User: The target is 4a-hydroxytetrahydrobiopterin dehydratase from Pseudomonadota, possibly one domain of it, and the starting binder is a 120-residue nanobody.
Target sequence: MNDDFQGWERRDKPPTLFRRFAFAQYAQTRAFLDALSALSEEIQRHPQNINFGTTYVNITIGAVDDTALSAEDEQFAGRIAALAERGE
Starting nanobody: QVQLQESGGGLVQPGGSLRLSCAASGSTSGIKNRGWYRQDPGKGRELVALIANFGMPMYAGSVKGRFTISRDNAKNTVYLEMSSLKPEDTAVYYCNAMRRRRGEPSEDFWGQGTQVTVSS

Predicted starting complex, target first:
């Protein structure tokens, strides 16, 4: 896995993918959080960590231990990025 | 339709703790995210925390580590446990529920608000 995976930063200790999503205004940030919740419920997965401000959401994907990133983690990361592109 | 009732606000000293509750009643079918907002006088409402239907919490950076959102589905109630309170947490806190139905725009429902004041 590259250090940069489809706009996500690969981190070590533990192996995770991190991305900060930026939005023009609060309405877009809230719409993204709602869409993320719907996607997470649909696929029965959720990020390890989600925190936000008025115009951003920080997301960490991966386990809290040394468990390696899976193909499902990478697919999840890709689907999350797609939500941001649609939720202008 | 959907009625939301907040309770638990009040006056506390800095460093203190409060627990807010938000009970939902009425036609609650389709409710997804539940959350808390807060509002200072003269400002817009600020999202503080959300909890997804399946229990996943999401927090504003300014409150992470100090606030905990949770839900009790049997009571249709969402809680906000607030600790290490600071004067800047002073605000009216509103609970929120978002309903999503297929083919319709999302709807937001709001409580009447409960005052939290953090002052020495």
């Amino acid at each position: 896995m590259n250090d940069d995976f489809q706009g996500w930063e690969r981190r070590d200790k533990p192996p995770t993918l991190f991305r900060r999503f930026a939005f023009a205004q609060y309405a877009q940030t809230r719409a993204f959080l709602d869409a993320l919740s719907a996607l997470s419920e649909e696929i029965q997965r959720h990020p390890q960590n989600i925190n936000f401000g008025t115009t951003y959401v920080n997301i960490t994907i991966g386990a809290v231990d040394d468990t390696a990133l899976s193909a499902e983690d990478e697919q999840f990361a890709g689907r999350i990025a797609a939500l941001a592109e649609r939720g202008e | 339709q959907v009625q939301l009732q907040e309770s638990g606000g009040g006056l506390v000293q800095p460093g203190g703790s409060l627990r807010l509750s938000c009970a939902a009643s009425g036609s609650t079918s389709g409710i997804k995210n539940r959350g808390w907002y807060r509002q200072d006088p003269g400002k817009g409402r600020e999202l503080v925390a959300l909890i997804a239907n399946f229990g996943m919490p999401m927090y504003a950076g300014s409150v992470k580590g100090r606030f905990t959102i949770s839900r009790d589905n049997a009571k249709n109630t969402v809680y906000l446990e607030m600790s290490s309170l600071k004067p800047e947490d002073t605000a009216v806190y509103y609970c929120n529920a978002m309903r999503r139905r297929r083919g319709e725009p999302s709807e937001d429902f709001w409580g009447q608000g409960t005052q939290v004041t953090v002052s020495s």
What is this target, and where does the nanobody sit on it?

Advisor: It is an enzyme that helps recycle the cofactor tetrahydrobiopterin. The modelled site combines helix residues (Tyr26, Arg30, Leu33, Asp34, Leu36, Ser37, Ser40, Glu41), a loop (His46, Pro47) and strand residues (Asn49 to Phe52, and Tyr56). So it offers a greasy patch around Leu33, Ile50 and Phe52, with charges of both signs nearby.

In the starting model, the binder's CDR2 does much of the work. Its Met58 lies against target Leu33, Ile50 and Phe52, its Met56 meets His46 and Ile50, and its Tyr59 pairs backbone to backbone with Phe52. From CDR1, Asn33 hydrogen-bonds to Asp34 and Ser37. Residues are numbered sequentially along each chain.

User: How are the mutations judged?

Advisor: Everything here, structures and effects on binding alike, is computed by a structure prediction model and its scoring of the interface, not measured. Each round is compared with the incumbent, the best design so far.

User: Round one changes CDR2. Is p.Ala52Thr a gain-of-affinity substitution?

Advisor: No, it is predicted to reduce affinity, and by a lot, so the incumbent stays. Ala52 only grazes target Ser37, and Thr52 does the same. The losses are next door: binder Leu50 no longer rests on Arg30, nor Phe54 on His46. The bulkier side chain may disturb its neighbours in this background.

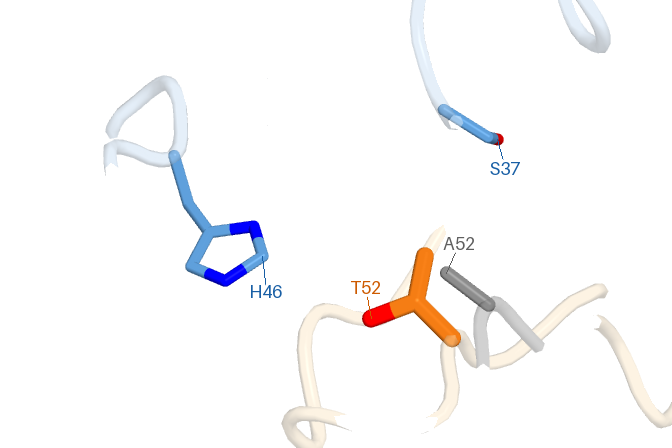
Close-up of p.Ala52Thr near target Ser37 and His46, with the old side chain gray, the new one orange and the target's residues blue. Dashes in these pictures mark polar contacts in a single prediction; only those that persist from model to model count as bonds in the text.

User: Round two combines p.Asn33Arg in CDR1, p.Asn53Val in CDR2 and p.Arg100Tyr in CDR3. Is this variant better, worse, or the same as the incumbent for binding the target?

Advisor: Much worse, by prediction, and it is not carried forward. Asn33 had hydrogen bonds to Asp34 and Ser37, Asn53 lightly touched Glu41, and Arg100 lightly touched Asp34 and Ala38. The model cannot place any of the three replacements reliably. Losing Arg100's positive charge near Asp34 may contribute, but the mutations are not separated.

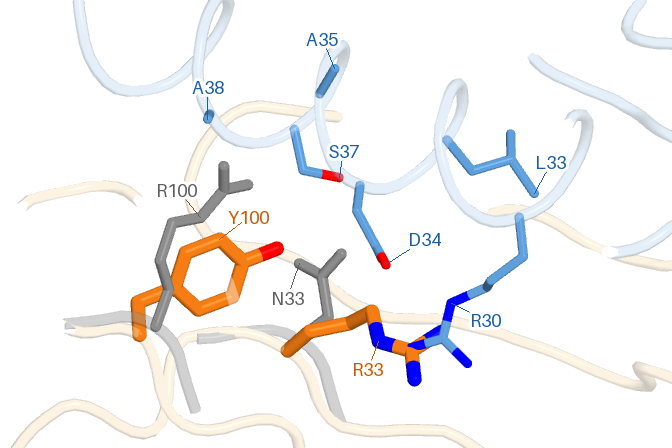
Close-up of p.Asn33Arg and p.Arg100Tyr, laid onto the earlier design's pose, near target Arg30, Leu33, Asp34, Ala35, Ser37 and Ala38.

User: Round three returns to position 52. Describe the change in predicted affinity resulting from p.Ala52Val.

Advisor: Predicted affinity falls sharply, and the incumbent stays. Ala52 has just its faint contact with Ser37 to lose, and Val52 has no dependable modelled position. The contacts do not explain so large a drop.

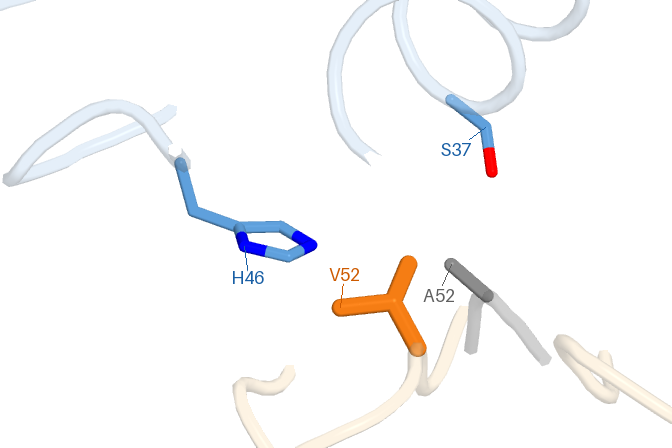
Close-up of p.Ala52Val near target Ser37 and His46.

User: Round four pairs p.Asn33Leu in CDR1 with p.Tyr59Phe in CDR2. Harmful or helpful?

Advisor: Helpful, according to the prediction, and the pair becomes the new incumbent. Leu33 gives up Asn33's hydrogen bonds and rests against target Asp34 instead. Phe59 keeps the backbone pairing with Phe52 and adds Ile50. Both new side chains are greasier, so they may cost less to bury, but the round cannot say which one helps.

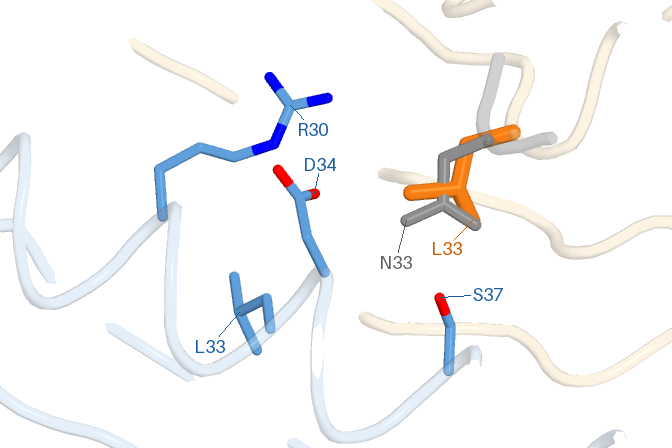
Close-up of p.Asn33Leu near target Arg30, Leu33, Asp34 and Ser37.

User: Round five makes p.Pro57Ala and p.Phe59Tyr, both in CDR2. Could I trouble you to assess whether they turn this into a better or a worse binder?

Advisor: Neither; predicted binding stays comparable, and the incumbent is kept. Pro57's light touch on Ile50 disappears with Ala57. Tyr59 still pairs with Phe52 through its backbone, though no longer with Ile50. Because that pairing does not run through the side chain, swapping one aromatic ring for another may matter little here.

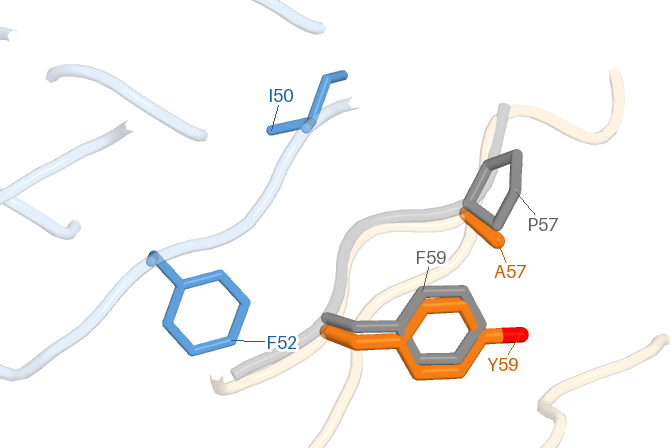
Close-up of p.Phe59Tyr and p.Pro57Ala near target Ile50 and Phe52.

User: Round six joins p.Leu33Val in CDR1, p.Leu50Ile in CDR2 and p.Asn96Lys in CDR3. Is the combination a gain of affinity?

Advisor: No, it is predicted to reduce affinity heavily, and it is dropped. Leu33 was resting on Asp34, Leu50 on Arg30 and Leu33 of the target, and Asn96 was brushing Arg30. None of the replacements settles into a trustworthy position. Lys96 brings a positive charge towards Arg30, which may repel it, though the three effects remain tangled.

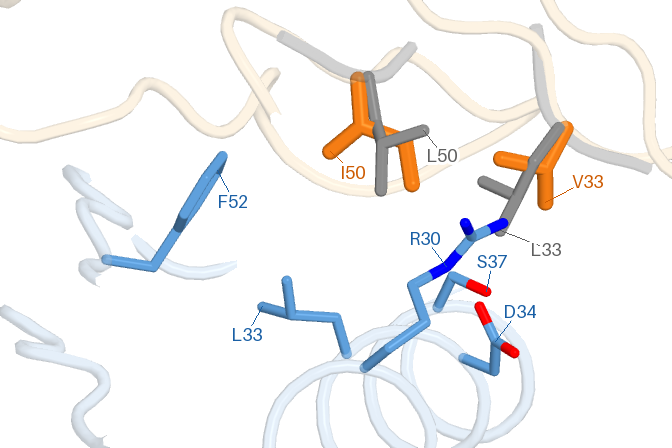
Close-up of p.Leu33Val and p.Leu50Ile, laid onto the earlier design's pose, near target Arg30, Leu33, Asp34, Ser37 and Phe52.

User: Round seven brings p.Ala52Thr back, with p.Phe59Ile also in CDR2 and p.Met98Leu in CDR3. Is this better, worse, or the same as the incumbent?

Advisor: Better, by prediction, so all three are carried forward. Thr52 now sits firmly against Ser37, which may help. Ile59 keeps the backbone pairing with Ile50 and Phe52, while Leu98 holds Asp34 more loosely than Met98 did and grazes Arg30. Thr52 alone did badly in the starting design, so its value seems to depend on its surroundings, and the gain belongs to the set.

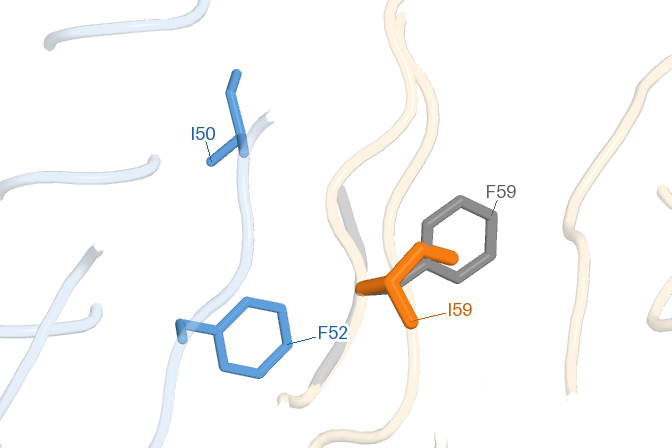
Close-up of p.Phe59Ile near target Ile50 and Phe52.

User: Round eight puts the original CDR1 residue back. Describe the change in predicted affinity resulting from p.Leu33Asn.

Advisor: Predicted affinity drops a long way, and Leu33 stays. In this incumbent Leu33 lightly touches Arg30, Asp34 and Ser37; Asn33 lightly touches only the last two. A polar side chain that gains no firm hydrogen bond here may not repay the cost of burying it.

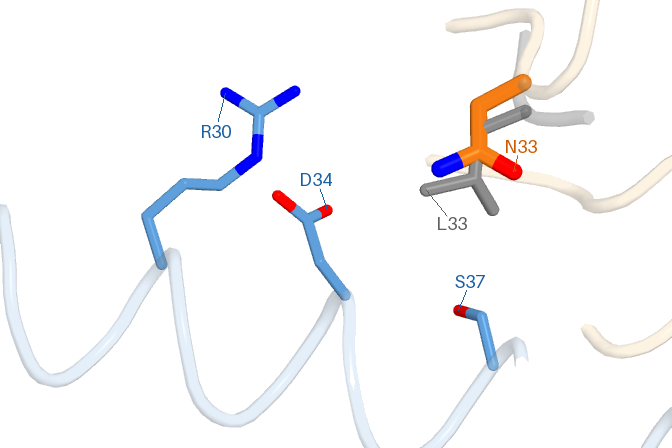
Close-up of p.Leu33Asn near target Arg30, Asp34 and Ser37.

User: Round nine takes p.Leu50Glu in CDR2 with p.Asp108Tyr in CDR3. Harmful or helpful?

Advisor: Harmful, and severely so in the prediction; the incumbent stands. Leu50 rests on Arg30, whereas Asp108 has no lasting contact. A negative Glu50 might look like a partner for Arg30, yet neither new residue is placed with confidence. The cost of burying a charge may outweigh the attraction, but Tyr108 could equally be to blame.

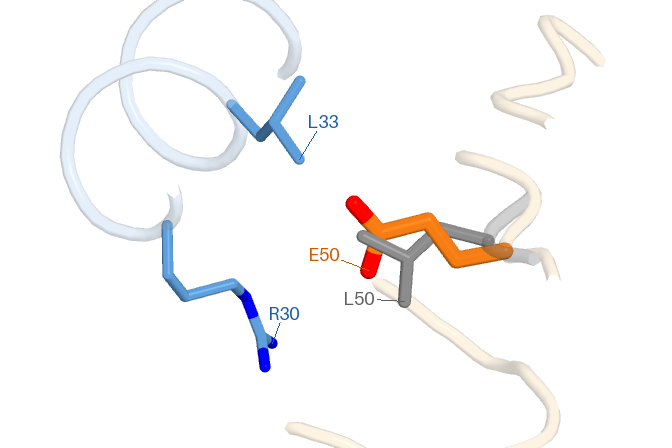
Close-up of p.Leu50Glu, laid onto the earlier design's pose, near target Arg30 and Leu33.

User: Round ten has p.Leu50Val and p.Phe54Leu in CDR2, plus p.Leu98Phe in CDR3. Does this make a better or a worse binder?

Advisor: A much worse binder, as modelled, and nothing is kept. Val50 loses the hold on Arg30, perhaps because it is shorter. Leu54 trades Phe54's contact with Glu41 for Gln44 and His46, and Phe98 presses more firmly on Asp34. Those new contacts evidently do not rescue the set, and the damage cannot be pinned on one mutation.

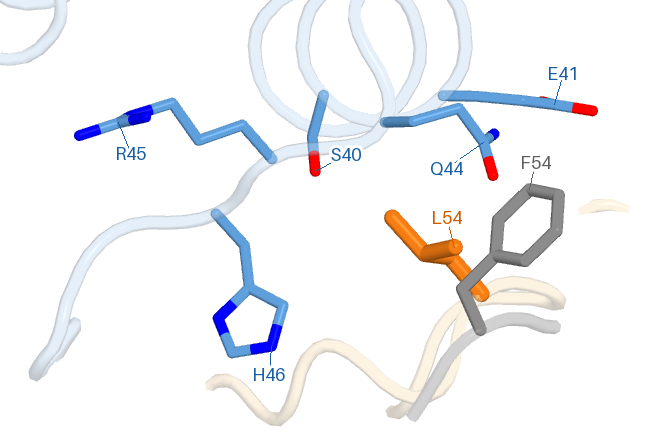
Close-up of p.Phe54Leu near target Ser40, Glu41, Gln44, Arg45 and His46.

User: Round eleven tries p.Thr52Gln and p.Ile59Met in CDR2 with p.Leu98Lys in CDR3. Is that a gain of affinity?

Advisor: No, a large loss is predicted, and the incumbent remains. At stake are Thr52's contact with Ser37, Ile59's backbone pairing with Ile50 and Phe52, and Leu98's light touch on Arg30 and Asp34. The model is unsure where all three newcomers go. Lys98 may be repelled by Arg30, but its share is not isolated.

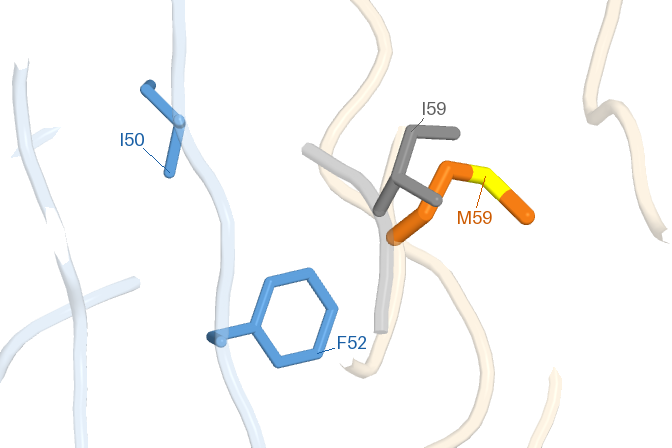
Close-up of p.Ile59Met near target Ile50 and Phe52.

User: Round twelve introduces two tyrosines, p.Lys32Tyr in CDR1 and p.Asn96Tyr in CDR3. Better, worse, or the same?

Advisor: About the same, by prediction, so the incumbent is retained. Lys32's salt bridge with Glu41 goes, and Tyr32 merely skims Asp34 and Ser37. In exchange, Tyr96 hydrogen-bonds to Arg30, Thr52 gains a hydrogen bond and closer contact with Glu41, and Asn53 reaches Glu41 through its backbone. The gains may roughly offset the lost charge pair.

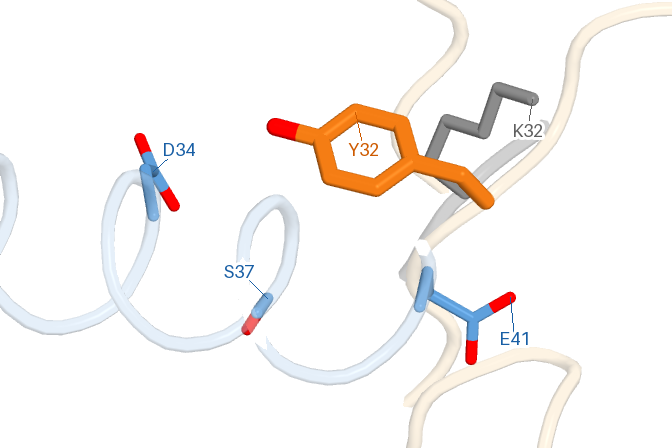
Close-up of p.Lys32Tyr near target Asp34, Ser37 and Glu41.

User: Round thirteen sets p.Pro57Leu in CDR2 beside p.Asn96His and p.Arg100Thr in CDR3. Describe the change in predicted affinity.

Advisor: Predicted affinity falls steeply, and the set is rejected. Leu57 touches Ile50 as faintly as Pro57 did, and His96 gains a slight contact with Arg30. Thr100, however, loses Arg100's light contacts with Asp34, Ser37 and Ala38, and Thr52 comes away from Ser37. The missing positive charge near Asp34 may matter, though it is not tested alone.

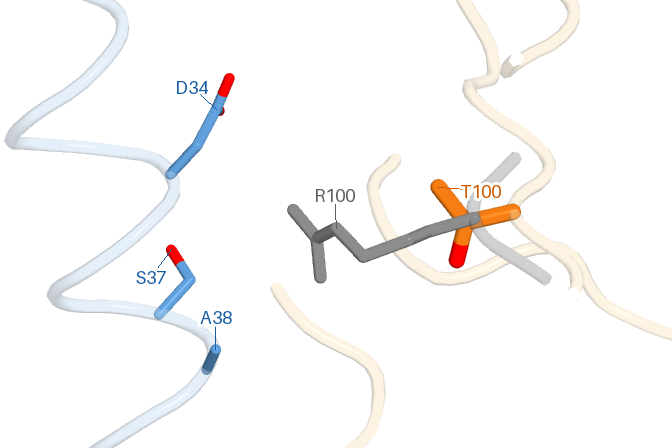
Close-up of p.Arg100Thr near target Asp34, Ser37 and Ala38.

User: Round fourteen is a single CDR2 change, p.Met58Phe. Harmful or helpful?

Advisor: Harmful, and strongly so in the prediction; Met58 stays. It touches Leu33, Ile50 and Phe52 of the target, at the heart of the greasy patch. Phe58 is greasy too, but the model cannot settle it. A rigid ring may fit poorly where a flexible methionine adapts.

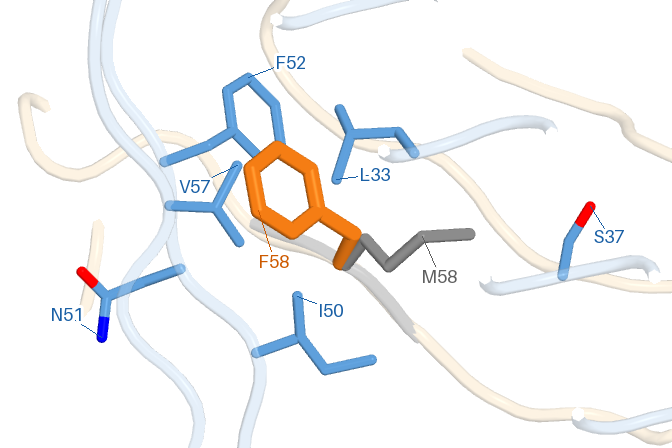
Close-up of p.Met58Phe, laid onto the earlier design's pose, near target Leu33, Ser37, Ile50, Asn51, Phe52 and Val57.

User: Round fifteen places p.Leu33Lys in CDR1 with p.Asp108Tyr in CDR3. A better or a worse binder?

Advisor: A far worse one, by prediction, and the incumbent holds. Leu33 lightly touches Arg30, Asp34 and Ser37, and Asp108 touches nothing steadily. Lys33 might be drawn to Asp34, but Arg30 is close enough to repel it. Neither replacement has a reliable position, and their effects are not separated.

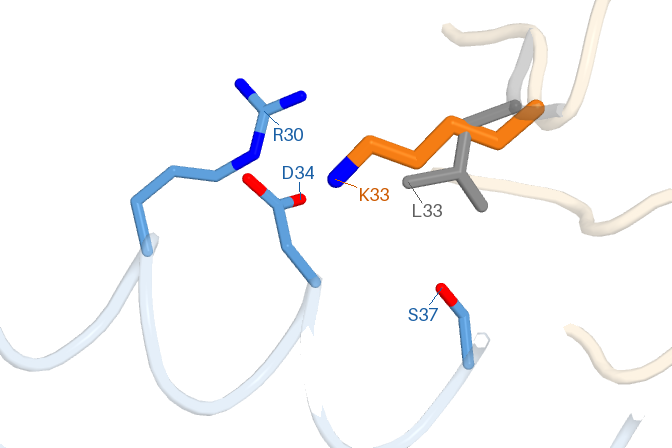
Close-up of p.Leu33Lys, laid onto the earlier design's pose, near target Arg30, Asp34 and Ser37.

User: Round sixteen tests another ring at position 58. Is p.Met58Trp a gain-of-affinity substitution?

Advisor: No, it is predicted to cut affinity severely, and Met58 is kept. The same contacts with Leu33, Ile50 and Phe52 are at risk, and Trp58 has no clear modelled place among them. As with Phe58, a large, stiff ring may simply not fit.

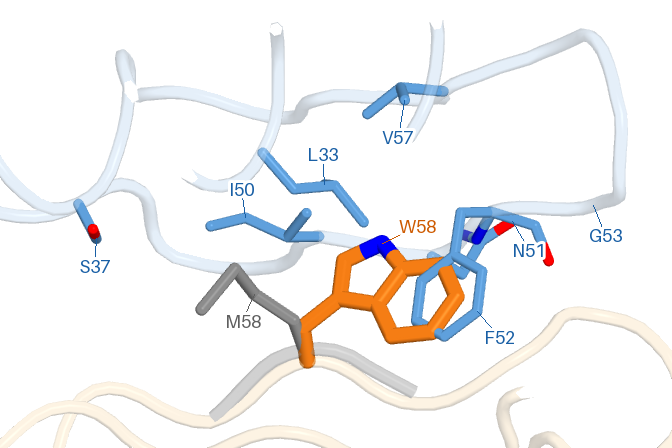
Close-up of p.Met58Trp, laid onto the earlier design's pose, near target Leu33, Ser37, Ile50, Asn51, Phe52, Gly53 and Val57.

User: Round seventeen removes a side chain from CDR2 with p.Phe54Gly. Better, worse, or the same?

Advisor: Better, by prediction, and it becomes the incumbent. Phe54 lay against Glu41; Gly54 hydrogen-bonds to Glu41 through its backbone. Thr52 now also contacts and hydrogen-bonds to Glu41, and Met56 reaches Pro47. Taking away the bulky ring may let its neighbours approach the target, and here the gain belongs to one mutation.

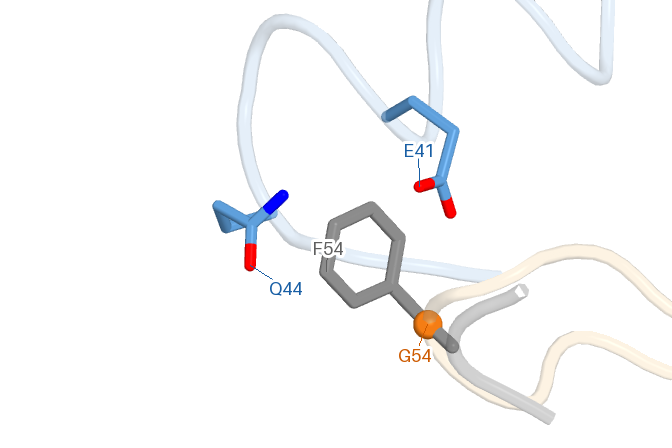
Close-up of p.Phe54Gly near target Glu41 and Gln44.

User: Round eighteen unites p.Leu33Phe in CDR1 with p.Gly54Arg and p.Met58Asp in CDR2. Describe the change in predicted affinity.

Advisor: Predicted affinity plunges, and the incumbent stays. The set puts at risk Leu33's light contacts, Gly54's backbone bond to Glu41 and Met58's greasy contacts, and no replacement is confidently positioned. Asp58 would put a charge against Leu33, Ile50 and Phe52, a likely penalty, but the other two changes may also hurt.

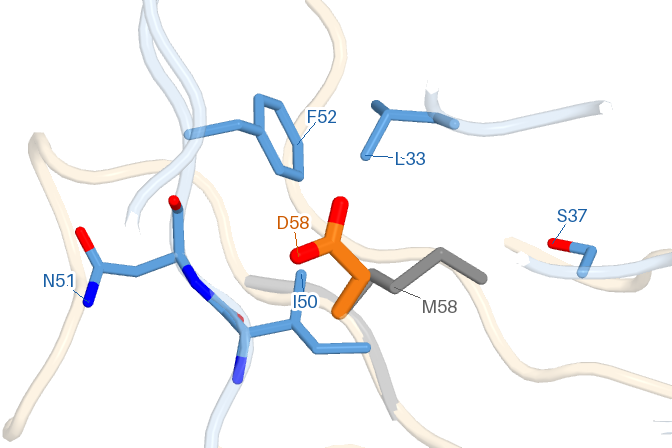
Close-up of p.Met58Asp, laid onto the earlier design's pose, near target Leu33, Ser37, Ile50, Asn51 and Phe52.

User: Round nineteen alters CDR2 three times, with p.Thr52Ala, p.Gly54His and p.Ile59Tyr. Harmful or helpful?

Advisor: Harmful, by a wide margin in the prediction, so the incumbent is unchanged. Ala52 cannot make Thr52's side-chain hydrogen bond to Glu41, which may be part of the loss. Gly54's backbone bond to Glu41 and Ile59's pairing with Ile50 and Phe52 are also in play, but none of the new residues is modelled with confidence, and the blame stays shared.

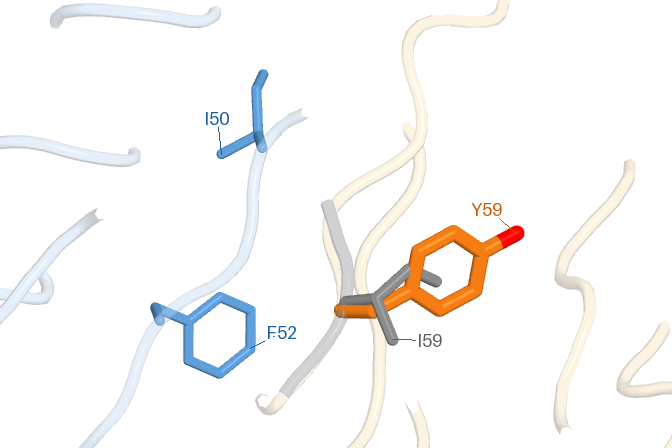
Close-up of p.Ile59Tyr near target Ile50 and Phe52.

User: Which design finishes as the overall best?

Advisor: The round-seventeen design. It carries p.Asn33Leu, p.Ala52Thr, p.Phe54Gly, p.Tyr59Ile and p.Met98Leu, and is predicted to bind far better than the start, through a confidently modelled interface. Whether it really binds is unknown.
Final sequence: QVQLQESGGGLVQPGGSLRLSCAASGSTSGIKLRGWYRQDPGKGRELVALITNGGMPMIAGSVKGRFTISRDNAKNTVYLEMSSLKPEDTAVYYCNALRRRRGEPSEDFWGQGTQVTVSS

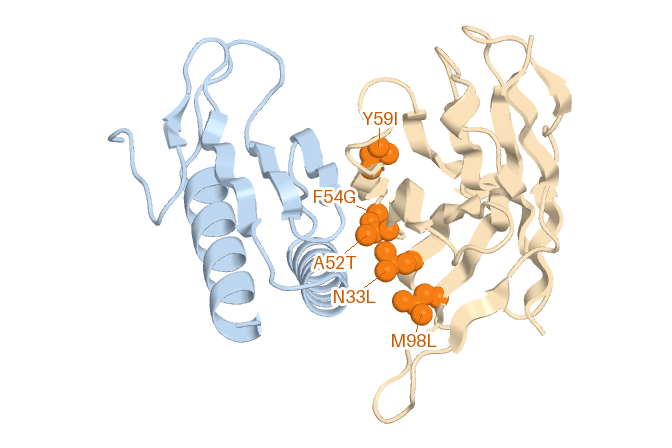
The whole final complex, with the target pale blue, the binder pale orange and the side chains that differ from the start as orange spheres.

User: So what does this target want from a binder?

Advisor: The predictions favor a flexible, greasy side chain at position 58, against target Leu33, Ile50 and Phe52. Methionine serves there, while phenylalanine and tryptophan each fail alone. Met56, never varied, spans Leu36 to Ser40, His46, Pro47 and Ile50, and looks worth keeping.

Near Glu41, they favor a slim loop: glycine at 54 beats phenylalanine on its own, and threonine at 52 adds a hydrogen bond. Threonine's benefit depends on context, since it hurts the starting design.

At 33, leucine is favored. Asparagine fails alone in the later background, while arginine, lysine, valine and phenylalanine fail only in company. At 59, the backbone pairing with the strand is the constant feature; isoleucine suits the best design, but its own contribution is not isolated. Leucine at 50 also looks sensible, though its replacements were never tested singly.

Arg100 forms a salt bridge with Asp34 in the final model, and both sets that remove it do badly, so a positive charge there seems worth keeping. Added lysines at 96 or 98, near Arg30, appear only in failing sets, so they are best avoided, with that same doubt. The framework contacts of Leu47, Ala60 and Gly61 with Phe52 remain untested, and the safer course is to preserve them.